# An antibody Fv against a large polyvalent protein-associated domain

A lysine on a target helix, flanked by methionines and other nonpolar residues, marked this site, and the starting antibody met it with acidic side chains. The target was a bacterial large polyvalent protein-associated domain-containing protein. All structures and binding outcomes here were computed predictions, not assay measurements.

Target: MFGAYKTKANKITGITWAEIGKKAMMHFKIIAARTKRRPYVRSAYFRKEKIFLELFWHHLYEKQNVRDKARRAKYFLCAIELIEHSRIAPTVKENPNRHGEMLYRFFGTAANGDAFVVQIKEVKRTGEKWLMSVFPKE

Starting Fv: VH: EVQLVQSGAEVKKPGSSVKVSCKASGYTFTDYDMHWVRQAPGQGLEWIGEIDPELGITKYNQKFKDRATLTVDKSTSTAYMELSSLRSEDTAVYYCARTYIEPFLRVFGVWGQGTLVTVSS VL: DIQMTQSPSSVSASVGDRVTITCKASQSISDFLAWYQQKPGKSPKLLIYKAKTLASGVPSRFSDSGSGTDFTLTISSLQPEDFATYFCQQYFSLPLTFGGGTKVEIK

Predicted complex (target, then binder):
Amino acid sequence: MFGAYKTKANKITGITWAEIGKKAMMHFKIIAARTKRRPYVRSAYFRKEKIFLELFWHHLYEKQNVRDKARRAKYFLCAIELIEHSRIAPTVKENPNRHGEMLYRFFGTAANGDAFVVQIKEVKRTGEKWLMSVFPKE
Amino acid sequence: EVQLVQSGAEVKKPGSSVKVSCKASGYTFTDYDMHWVRQAPGQGLEWIGEIDPELGITKYNQKFKDRATLTVDKSTSTAYMELSSLRSEDTAVYYCARTYIEPFLRVFGVWGQGTLVTVSS
Amino acid sequence: DIQMTQSPSSVSASVGDRVTITCKASQSISDFLAWYQQKPGKSPKLLIYKAKTLASGVPSRFSDSGSGTDFTLTISSLQPEDFATYFCQQYFSLPLTFGGGTKVEIK
Repeated sequence: MFGAYKTKANKITGITWAEIGKKAMMHFKIIAARTKRRPYVRSAYFRKEKIFLELFWHHLYEKQNVRDKARRAKYFLCAIELIEHSRIAPTVKENPNRHGEMLYRFFGTAANGDAFVVQIKEVKRTGEKWLMSVFPKE
Repeated sequence: EVQLVQSGAEVKKPGSSVKVSCKASGYTFTDYDMHWVRQAPGQGLEWIGEIDPELGITKYNQKFKDRATLTVDKSTSTAYMELSSLRSEDTAVYYCARTYIEPFLRVFGVWGQGTLVTVSS
Repeated sequence: DIQMTQSPSSVSASVGDRVTITCKASQSISDFLAWYQQKPGKSPKLLIYKAKTLASGVPSRFSDSGSGTDFTLTISSLQPEDFATYFCQQYFSLPLTFGGGTKVEIK
């Protein structure tokens, strides 16, 4: 059984995707302003390796269901904190849909107790790691 | 109806600067990223940069980073692109472009009419 | 930077013809591709984004196939109003980059 990292951060508040997505994107843009090219944060578990963030947004925007987008975006700050501070081991598997990729799932609990998952993709050839998705654990 | 209306054509000498305006209407100006793209005569499109009108945060194509400056005036819902140290190869139509449905997805659904900037001796 | 190579540079076709335009990325861009139509003297108009999603009001005769590096825009039955130049654009990473364009001319 894998442990869960309890964040100090809470879920982003709001009702609509437009509101929640804007708040989450504002936080992302502040992170992105600190970097010259591809926005990233450094992972505690991966020994300060860069975790690139833009793939999360691309995948999120691909979703058709605005309630699903909002539900996931609420955890953006929790996901960032988890990546930067958690040393708790994730689950690991090869991507069943893409040869040469590893998928890591980290488990978290927001400050109010709500459970969530952070999924990181690794490209094995280069070692590059990307925040792929964030979603509630129900 | 969402509209982007740009300032008029300009003729400039090499070494000078140009500042193109883009007045937005029909939507909440600070909710959507604004981009600038240029097109030399008979050529394709080249991305210059983007600005978040609420935060003022910019990203530039490295090709233009030392010469291009993107700004906004929230009170007039107007974006500006300034290009300095002009050369003849900067002769192009300059467009402002707003993101489509997702405010921060880098796909352009609304374009200004374009501003021709001619750089000649 | 991700380079977008578009072919052909021009095509002459008759009304009713099927027209295909290809766009090749120098590295994988997943499905983060858009297509634009530009008529002479006009601003570009968004046709397709997310590789295969039609923008609002775009006729169903426009479609895209492919993913990763190789993408094809198809006009299934060319209409007189389709005379224009077409551009692809990647939005996988900055800087945003465009294909060189394909001019579609009516015979």

H: and L: mark the binder's heavy and light chains, and unprefixed residues belong to the target. Numbering is sequential along each chain, not by an antibody scheme. The parent means the best design at the time.

## The Lys29 helix and the Tyr61 surface

Trial 1 changed H:Asp31 to Gln, H:Glu102 to Ile and L:Tyr91 to Glu. H:Asp31 had paired with Lys22, H:Glu102 had touched Trp17, Tyr61 and Lys69, and the L:Tyr91 backbone had hydrogen-bonded to His58. Predicted binding was essentially unchanged, and the parent stayed. In a shifted pose, H:Ile102 lay against His58 and Tyr61 and the L:Glu91 backbone bonded to Arg38, perhaps offsetting the lost salt bridges.

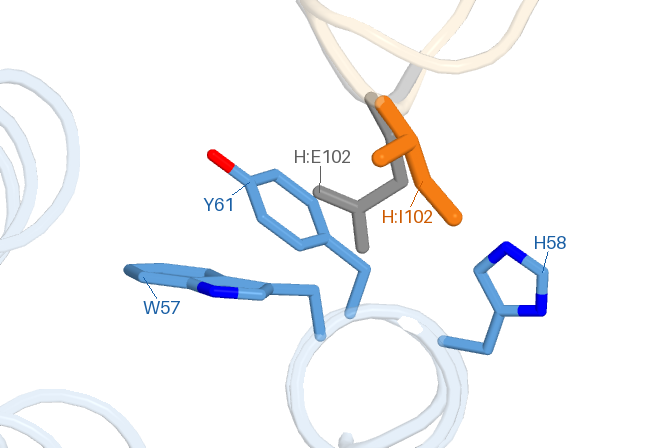
H:Glu102 to Ile near Trp57, His58 and Tyr61, with the old side chain gray (overlaid on the new pose), the new orange and target residues blue. These views use one predicted model apiece and draw its polar contacts as dashes; the text follows the consensus of the predictions, so the two can differ.

Trial 2 changed H:Asp52, a salt-bridge partner of Lys29, to Ser. Predicted binding improved, and this became the parent. Serine hydrogen-bonded to Lys29, which gained a salt bridge with H:Glu50. A small neutral residue may have relieved crowding among the acids around the lysine.

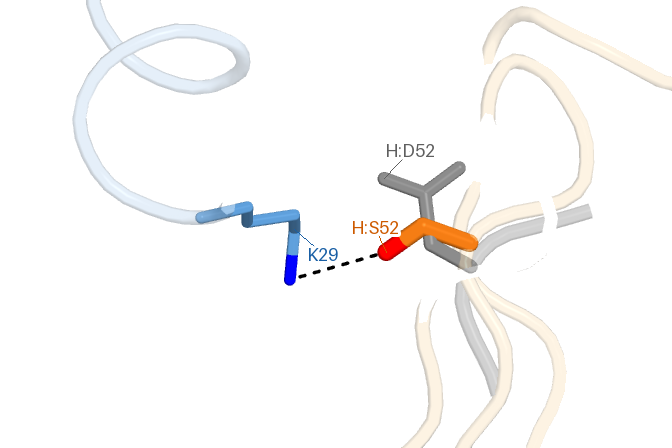
H:Asp52 to Ser beside Lys29.

Trial 3 combined H:Leu55 to Ile, H:Ile57 to Val and L:Phe92 to Tyr. The heavy-chain pair had covered Met26, Lys29 and Ile30, while L:Phe92 had touched His58. The design ranked far worse. The pose moved, Ile30 lost these partners, L:Tyr92 met Arg38, and Lys29 lost its bonds to H:Glu50 and H:Ser52. No single substitution could be blamed.

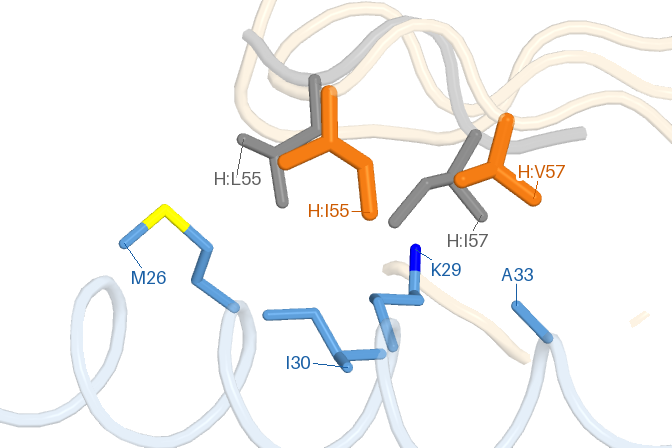
H:Leu55 to Ile and H:Ile57 to Val with Met26, Lys29, Ile30 and Ala33.

Trial 4 shortened H:Glu102 to Asp. The glutamate had rested on Tyr61, hydrogen-bonded to Trp17 and paired with Lys69. The predicted effect was negative. Aspartate kept Tyr61 but bonded to His58 in a shifted pose. Since isoleucine had been tolerated in trial 1, an awkwardly placed charge may have mattered more than the lost bonds.

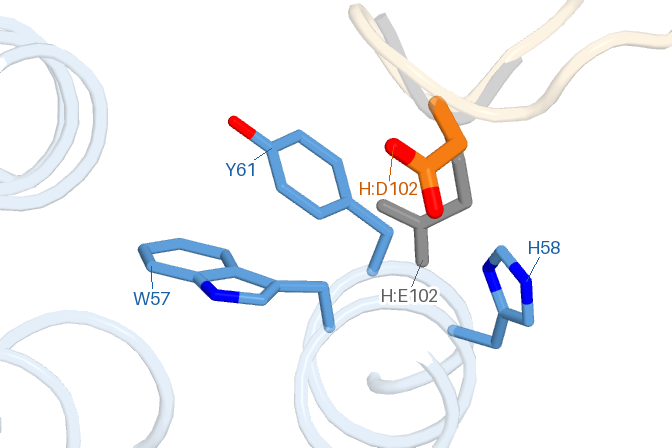
H:Glu102 to Asp near Trp57, His58 and Tyr61, with the parent overlaid on the new pose.

## His58 and the methionine patch

Trial 5 changed L:Phe92, which lay against His58 and bonded to it through the backbone, to Lys. A large predicted loss followed. Both interactions survived, although H:Glu54 lost packing against Lys22 and Met26. The local contacts did not explain the size of the loss.

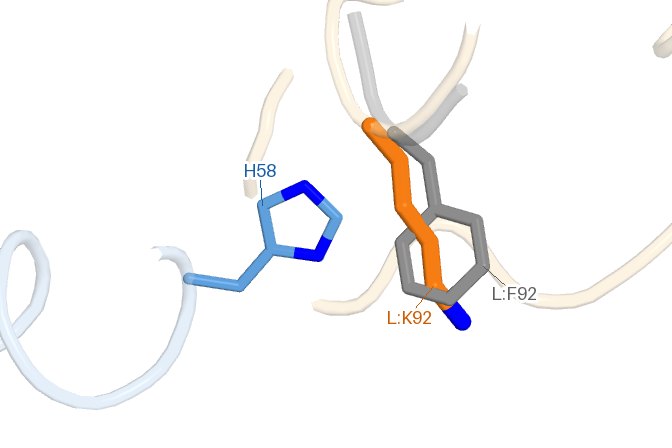
L:Phe92 to Lys beside His58.

In trial 6, H:Phe104 to Gly removed a ring that had spanned Lys22, Met25, Met26 and Lys29. Predicted binding was sharply reduced. Glycine only grazed Met25 and Tyr61, suggesting that this nonpolar patch needed a bulky side chain to cover it.

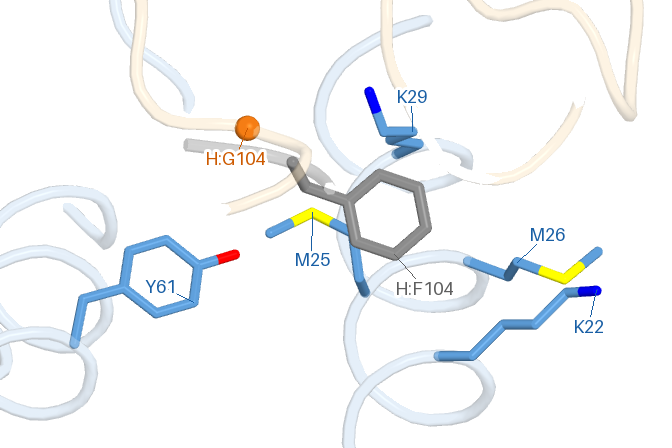
H:Phe104 to Gly with Lys22, Met25, Met26, Lys29 and Tyr61.

Trial 7 changed H:Asp33 to Tyr, H:Glu54 to Leu and H:Arg106 to Lys. The originals had formed salt bridges with the target's Lys29, Lys22 and Glu54, respectively. The variant ranked far worse and could not be placed reliably on the target. Losing the acids facing the lysines was a plausible cause, though not isolated.

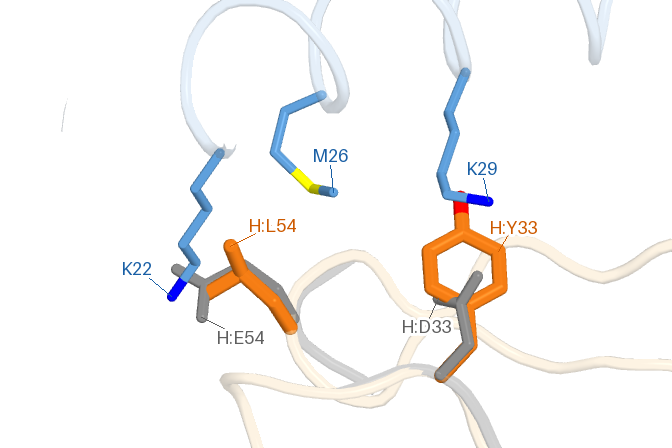
H:Glu54 to Leu and H:Asp33 to Tyr near Lys22, Met26 and Lys29, overlaid on the parent's pose.

Trial 8 trimmed H:Ile57, which lay against Lys29 and Ile30, to Ala. It was predicted to bind much more weakly. Alanine merely brushed Ala33, and the shifted pose lost the salt bridges of H:Glu50 and H:Glu54. Isoleucine's shape probably helped seat CDR-H2 on the helix.

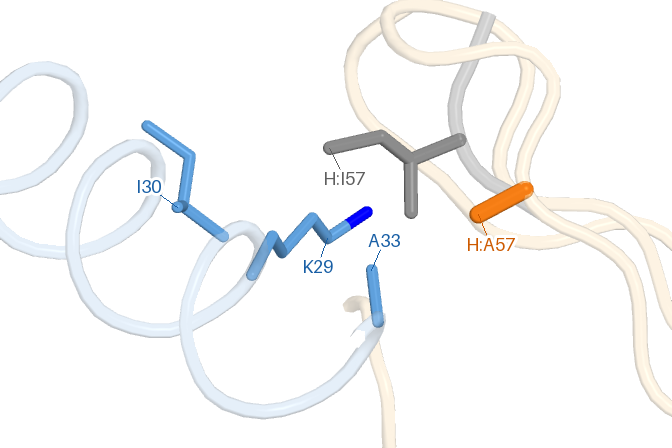
H:Ile57 to Ala with Lys29, Ile30 and Ala33.

## The loops across both helices

Trial 9 changed L:Phe32, in contact with His58 and Glu62, to Leu. Predicted binding was reduced. Leucine kept only His58, and the L:Phe92 backbone lost its bond to that histidine. The broad ring likely supported its neighbour as well as covering the target.

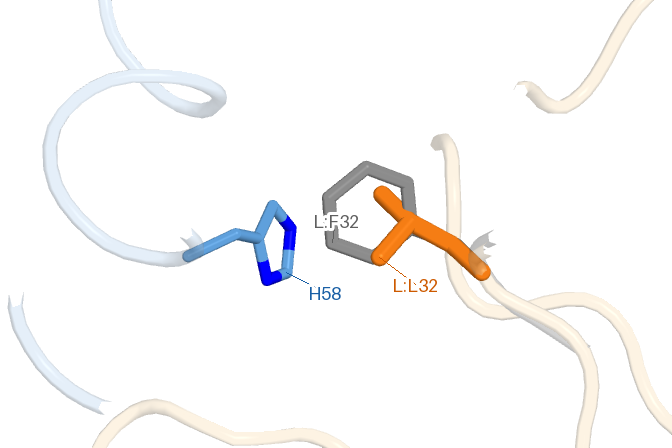
L:Phe32 to Leu beside His58, with the parent overlaid on the new pose.

Trial 10 combined H:Leu55 to Ile, H:Tyr100 to Leu and H:Glu102 to Asp. H:Leu55 had touched Met26 and Ile30, H:Glu102 had reached Trp17, Tyr61 and Lys69, and H:Tyr100 had no lasting target contact. The predicted effect was strongly negative, and no dependable pose emerged. The aspartate, unfavorable alone, may have contributed.

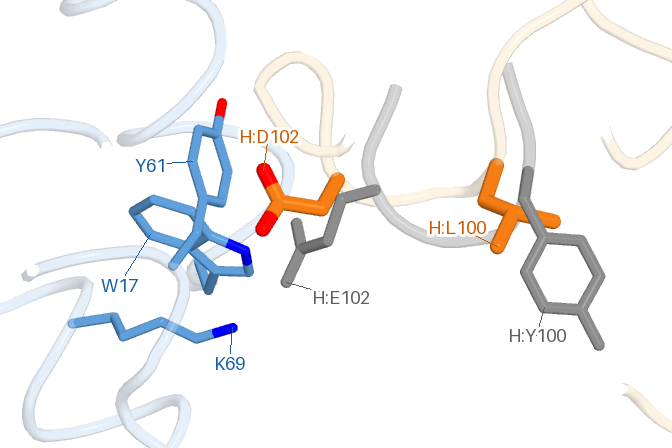
H:Glu102 to Asp and H:Tyr100 to Leu with Trp17, Tyr61 and Lys69, overlaid on the parent's pose.

Trial 11 changed H:Asp33 to Gln, H:Ser52 to Trp and L:Phe92 to Met. The first two had bonded to Lys29, and the third to His58. The predicted loss was large. In a shifted pose, H:Gln33 lost contact, H:Trp52 only leaned on Lys29, and L:Met92 skimmed Arg38. Depriving the lysine of polar partners was one possible cause.

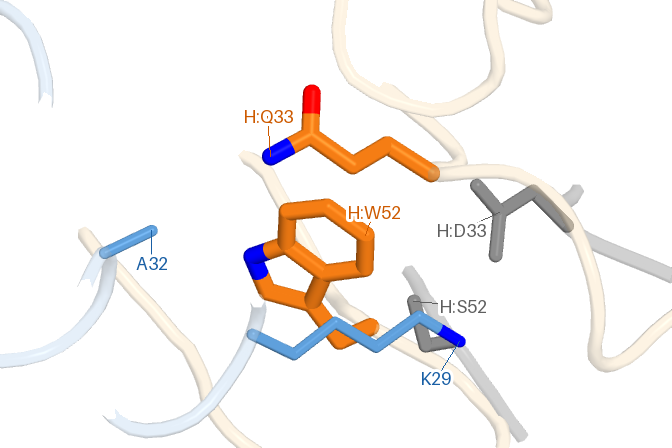
H:Ser52 to Trp and H:Asp33 to Gln with Lys29 and Ala32.

## The light chain beside Tyr61 and Glu62

Trial 12 changed L:Lys50, a hydrogen-bond donor to the Tyr61 backbone, to Leu. The design ranked far worse, and its placement was uncertain. Leucine's side chain cannot donate that bond and probably suited this polar edge poorly.

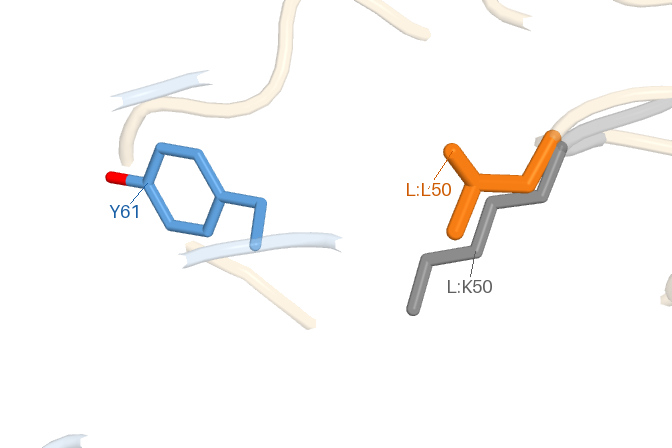
L:Lys50 to Leu beside Tyr61, overlaid on the parent's pose.

Trial 13 changed L:Ser30, which hydrogen-bonded to Glu62, to Arg. It was predicted to bind more tightly and became the parent. Arginine formed a salt bridge with Glu62 and a hydrogen bond with His59. Its reach and charge apparently outweighed the lost bridge between H:Arg106 and the target's Glu54.

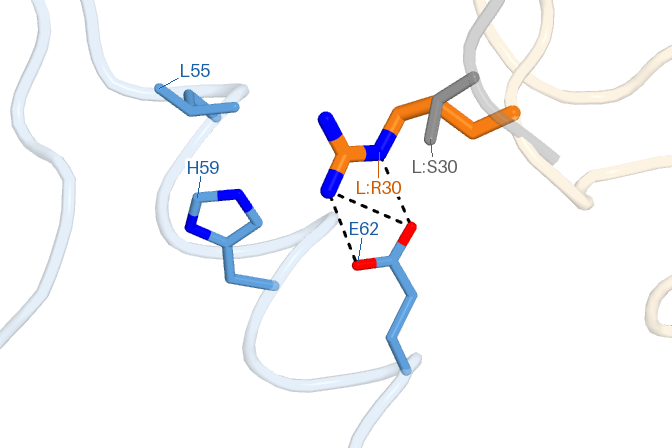
L:Ser30 to Arg with the target's Leu55, His59 and Glu62.

## The heavy chain beside Ile30 and Ala33

Trial 14 enlarged H:Ile57, then touching Lys29, Ile30 and Ala33, to Tyr. Predicted binding was greatly reduced. Tyrosine lost Ile30, the pose moved, and the H:Glu50 and H:Glu54 salt bridges broke. Together with the alanine result, this suggested a narrow tolerance for size.

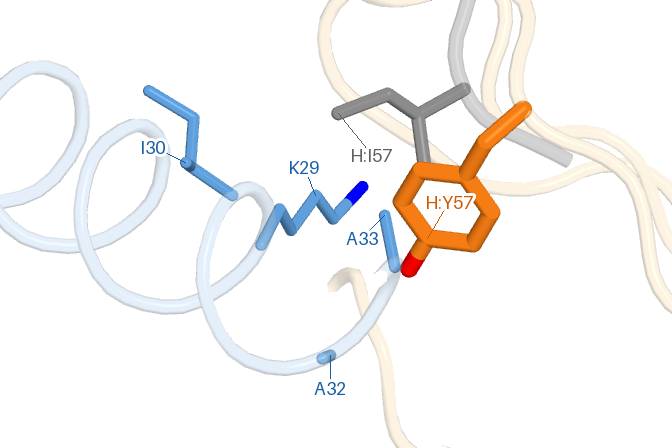
H:Ile57 to Tyr with Lys29, Ile30, Ala32 and Ala33.

Trial 15 combined H:Ser52 to Asp, H:Ile57 to Ala and H:Leu105 to Pro. The first two had engaged the Lys29 helix, and H:Leu105 had rested on Tyr61. A large predicted loss resulted, without a trustworthy pose. Aspartate and alanine had each fared worse at these positions before, so proline's share remained unknown.

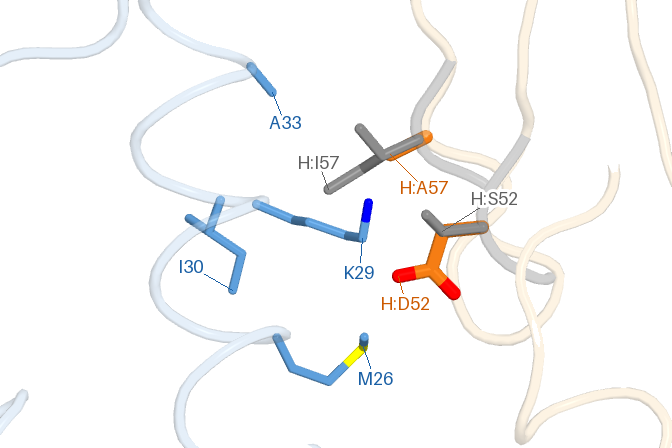
H:Ile57 to Ala and H:Ser52 to Asp near Met26, Lys29, Ile30 and Ala33, overlaid on the parent's pose.

## CDR-L1, CDR-L3 and CDR-H3

Trial 16 changed L:Arg30 to Tyr, L:Asp31 to Thr and L:Phe92 to Leu. L:Arg30 had bonded to His59 and Glu62, L:Phe92 to His58, and L:Asp31 had no stable partner. The design ranked better and became the parent.

In a new pose, L:Tyr30 lay against Val123, Thr126, Glu128 and Trp130, hydrogen-bonding to Thr126 and Glu128. L:Leu92 met Arg38 and Trp130, L:Thr31 stayed free, and H:Glu102 exchanged Trp17 for His58. Engaging the strand surface probably helped, but the predicted gain belonged to the substitutions as a set.

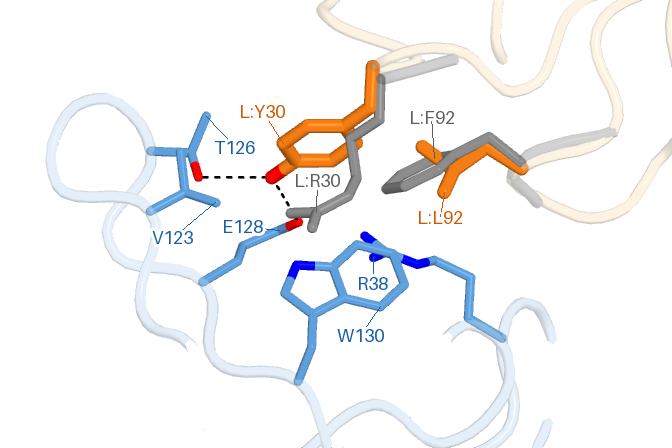
L:Arg30 to Tyr and L:Phe92 to Leu with Arg38, Val123, Thr126, Glu128 and Trp130, the parent overlaid on the new pose.

Trial 17 changed H:Pro103 to Ala, H:Phe104 to Tyr and L:Leu94 to Gly. H:Pro103 had touched Met25 and Tyr61, H:Phe104 had covered Met25, Phe28 and Trp57, and L:Leu94 had held Arg37. The predicted effect was strongly negative. The pose shifted and H:Ala103 lost contact, while H:Tyr104 and the L:Gly94 backbone bonded to the target's Glu54. The new bonds may not have repaid lost packing and looser loops.

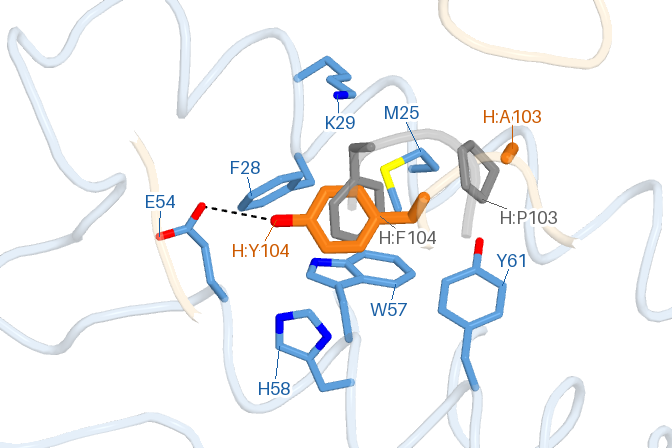
H:Phe104 to Tyr and H:Pro103 to Ala with the target's Met25, Phe28, Glu54, Trp57 and Tyr61.

## The whole interface

The best design came from trial 16 and carried H:Asp52 to Ser, L:Ser30 to Tyr, L:Asp31 to Thr and L:Phe92 to Leu. It ranked far better than the start, with a confidently predicted interface.

Final Fv: VH: EVQLVQSGAEVKKPGSSVKVSCKASGYTFTDYDMHWVRQAPGQGLEWIGEISPELGITKYNQKFKDRATLTVDKSTSTAYMELSSLRSEDTAVYYCARTYIEPFLRVFGVWGQGTLVTVSS VL: DIQMTQSPSSVSASVGDRVTITCKASQSIYTFLAWYQQKPGKSPKLLIYKAKTLASGVPSRFSDSGSGTDFTLTISSLQPEDFATYFCQQYLSLPLTFGGGTKVEIK

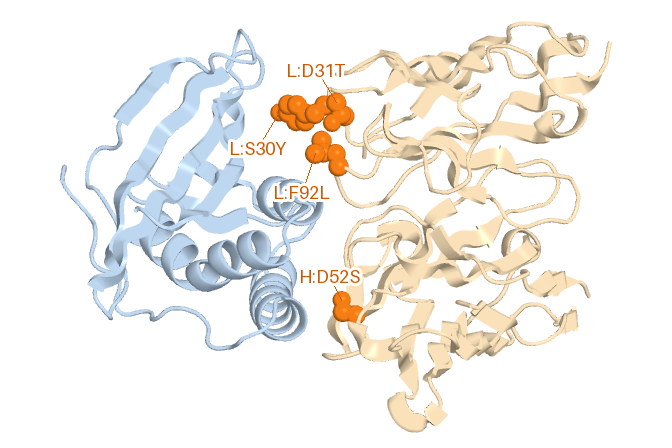
The final complex, with the target pale blue, the binder pale orange and side chains differing from the start as orange spheres.

On the heavy chain, the predictions favored polar partners for the lysines amid closely fitted nonpolar residues. H:Asp33 paired with Lys29 and H:Asp31 with Lys22, while small, neutral H:Ser52 was preferred to another acid. Medium-sized H:Ile57 fitted against the helix, aromatic H:Phe104 covered Met25, Phe28 and Trp57, and H:Glu102 did better than a shorter acid.

On the light chain, they favored aromatic L:Phe32 beside His58, basic L:Lys50 near Glu62, and the combination that brought L:Tyr30 and L:Leu92 against Trp130. They disfavored stripping the ring from H:Phe104 or L:Phe32, making H:Ile57 much smaller or larger, placing lysine at L:92, and making L:Lys50 nonpolar. Replacing H:Asp33 also looked risky, though it was tried only alongside other substitutions.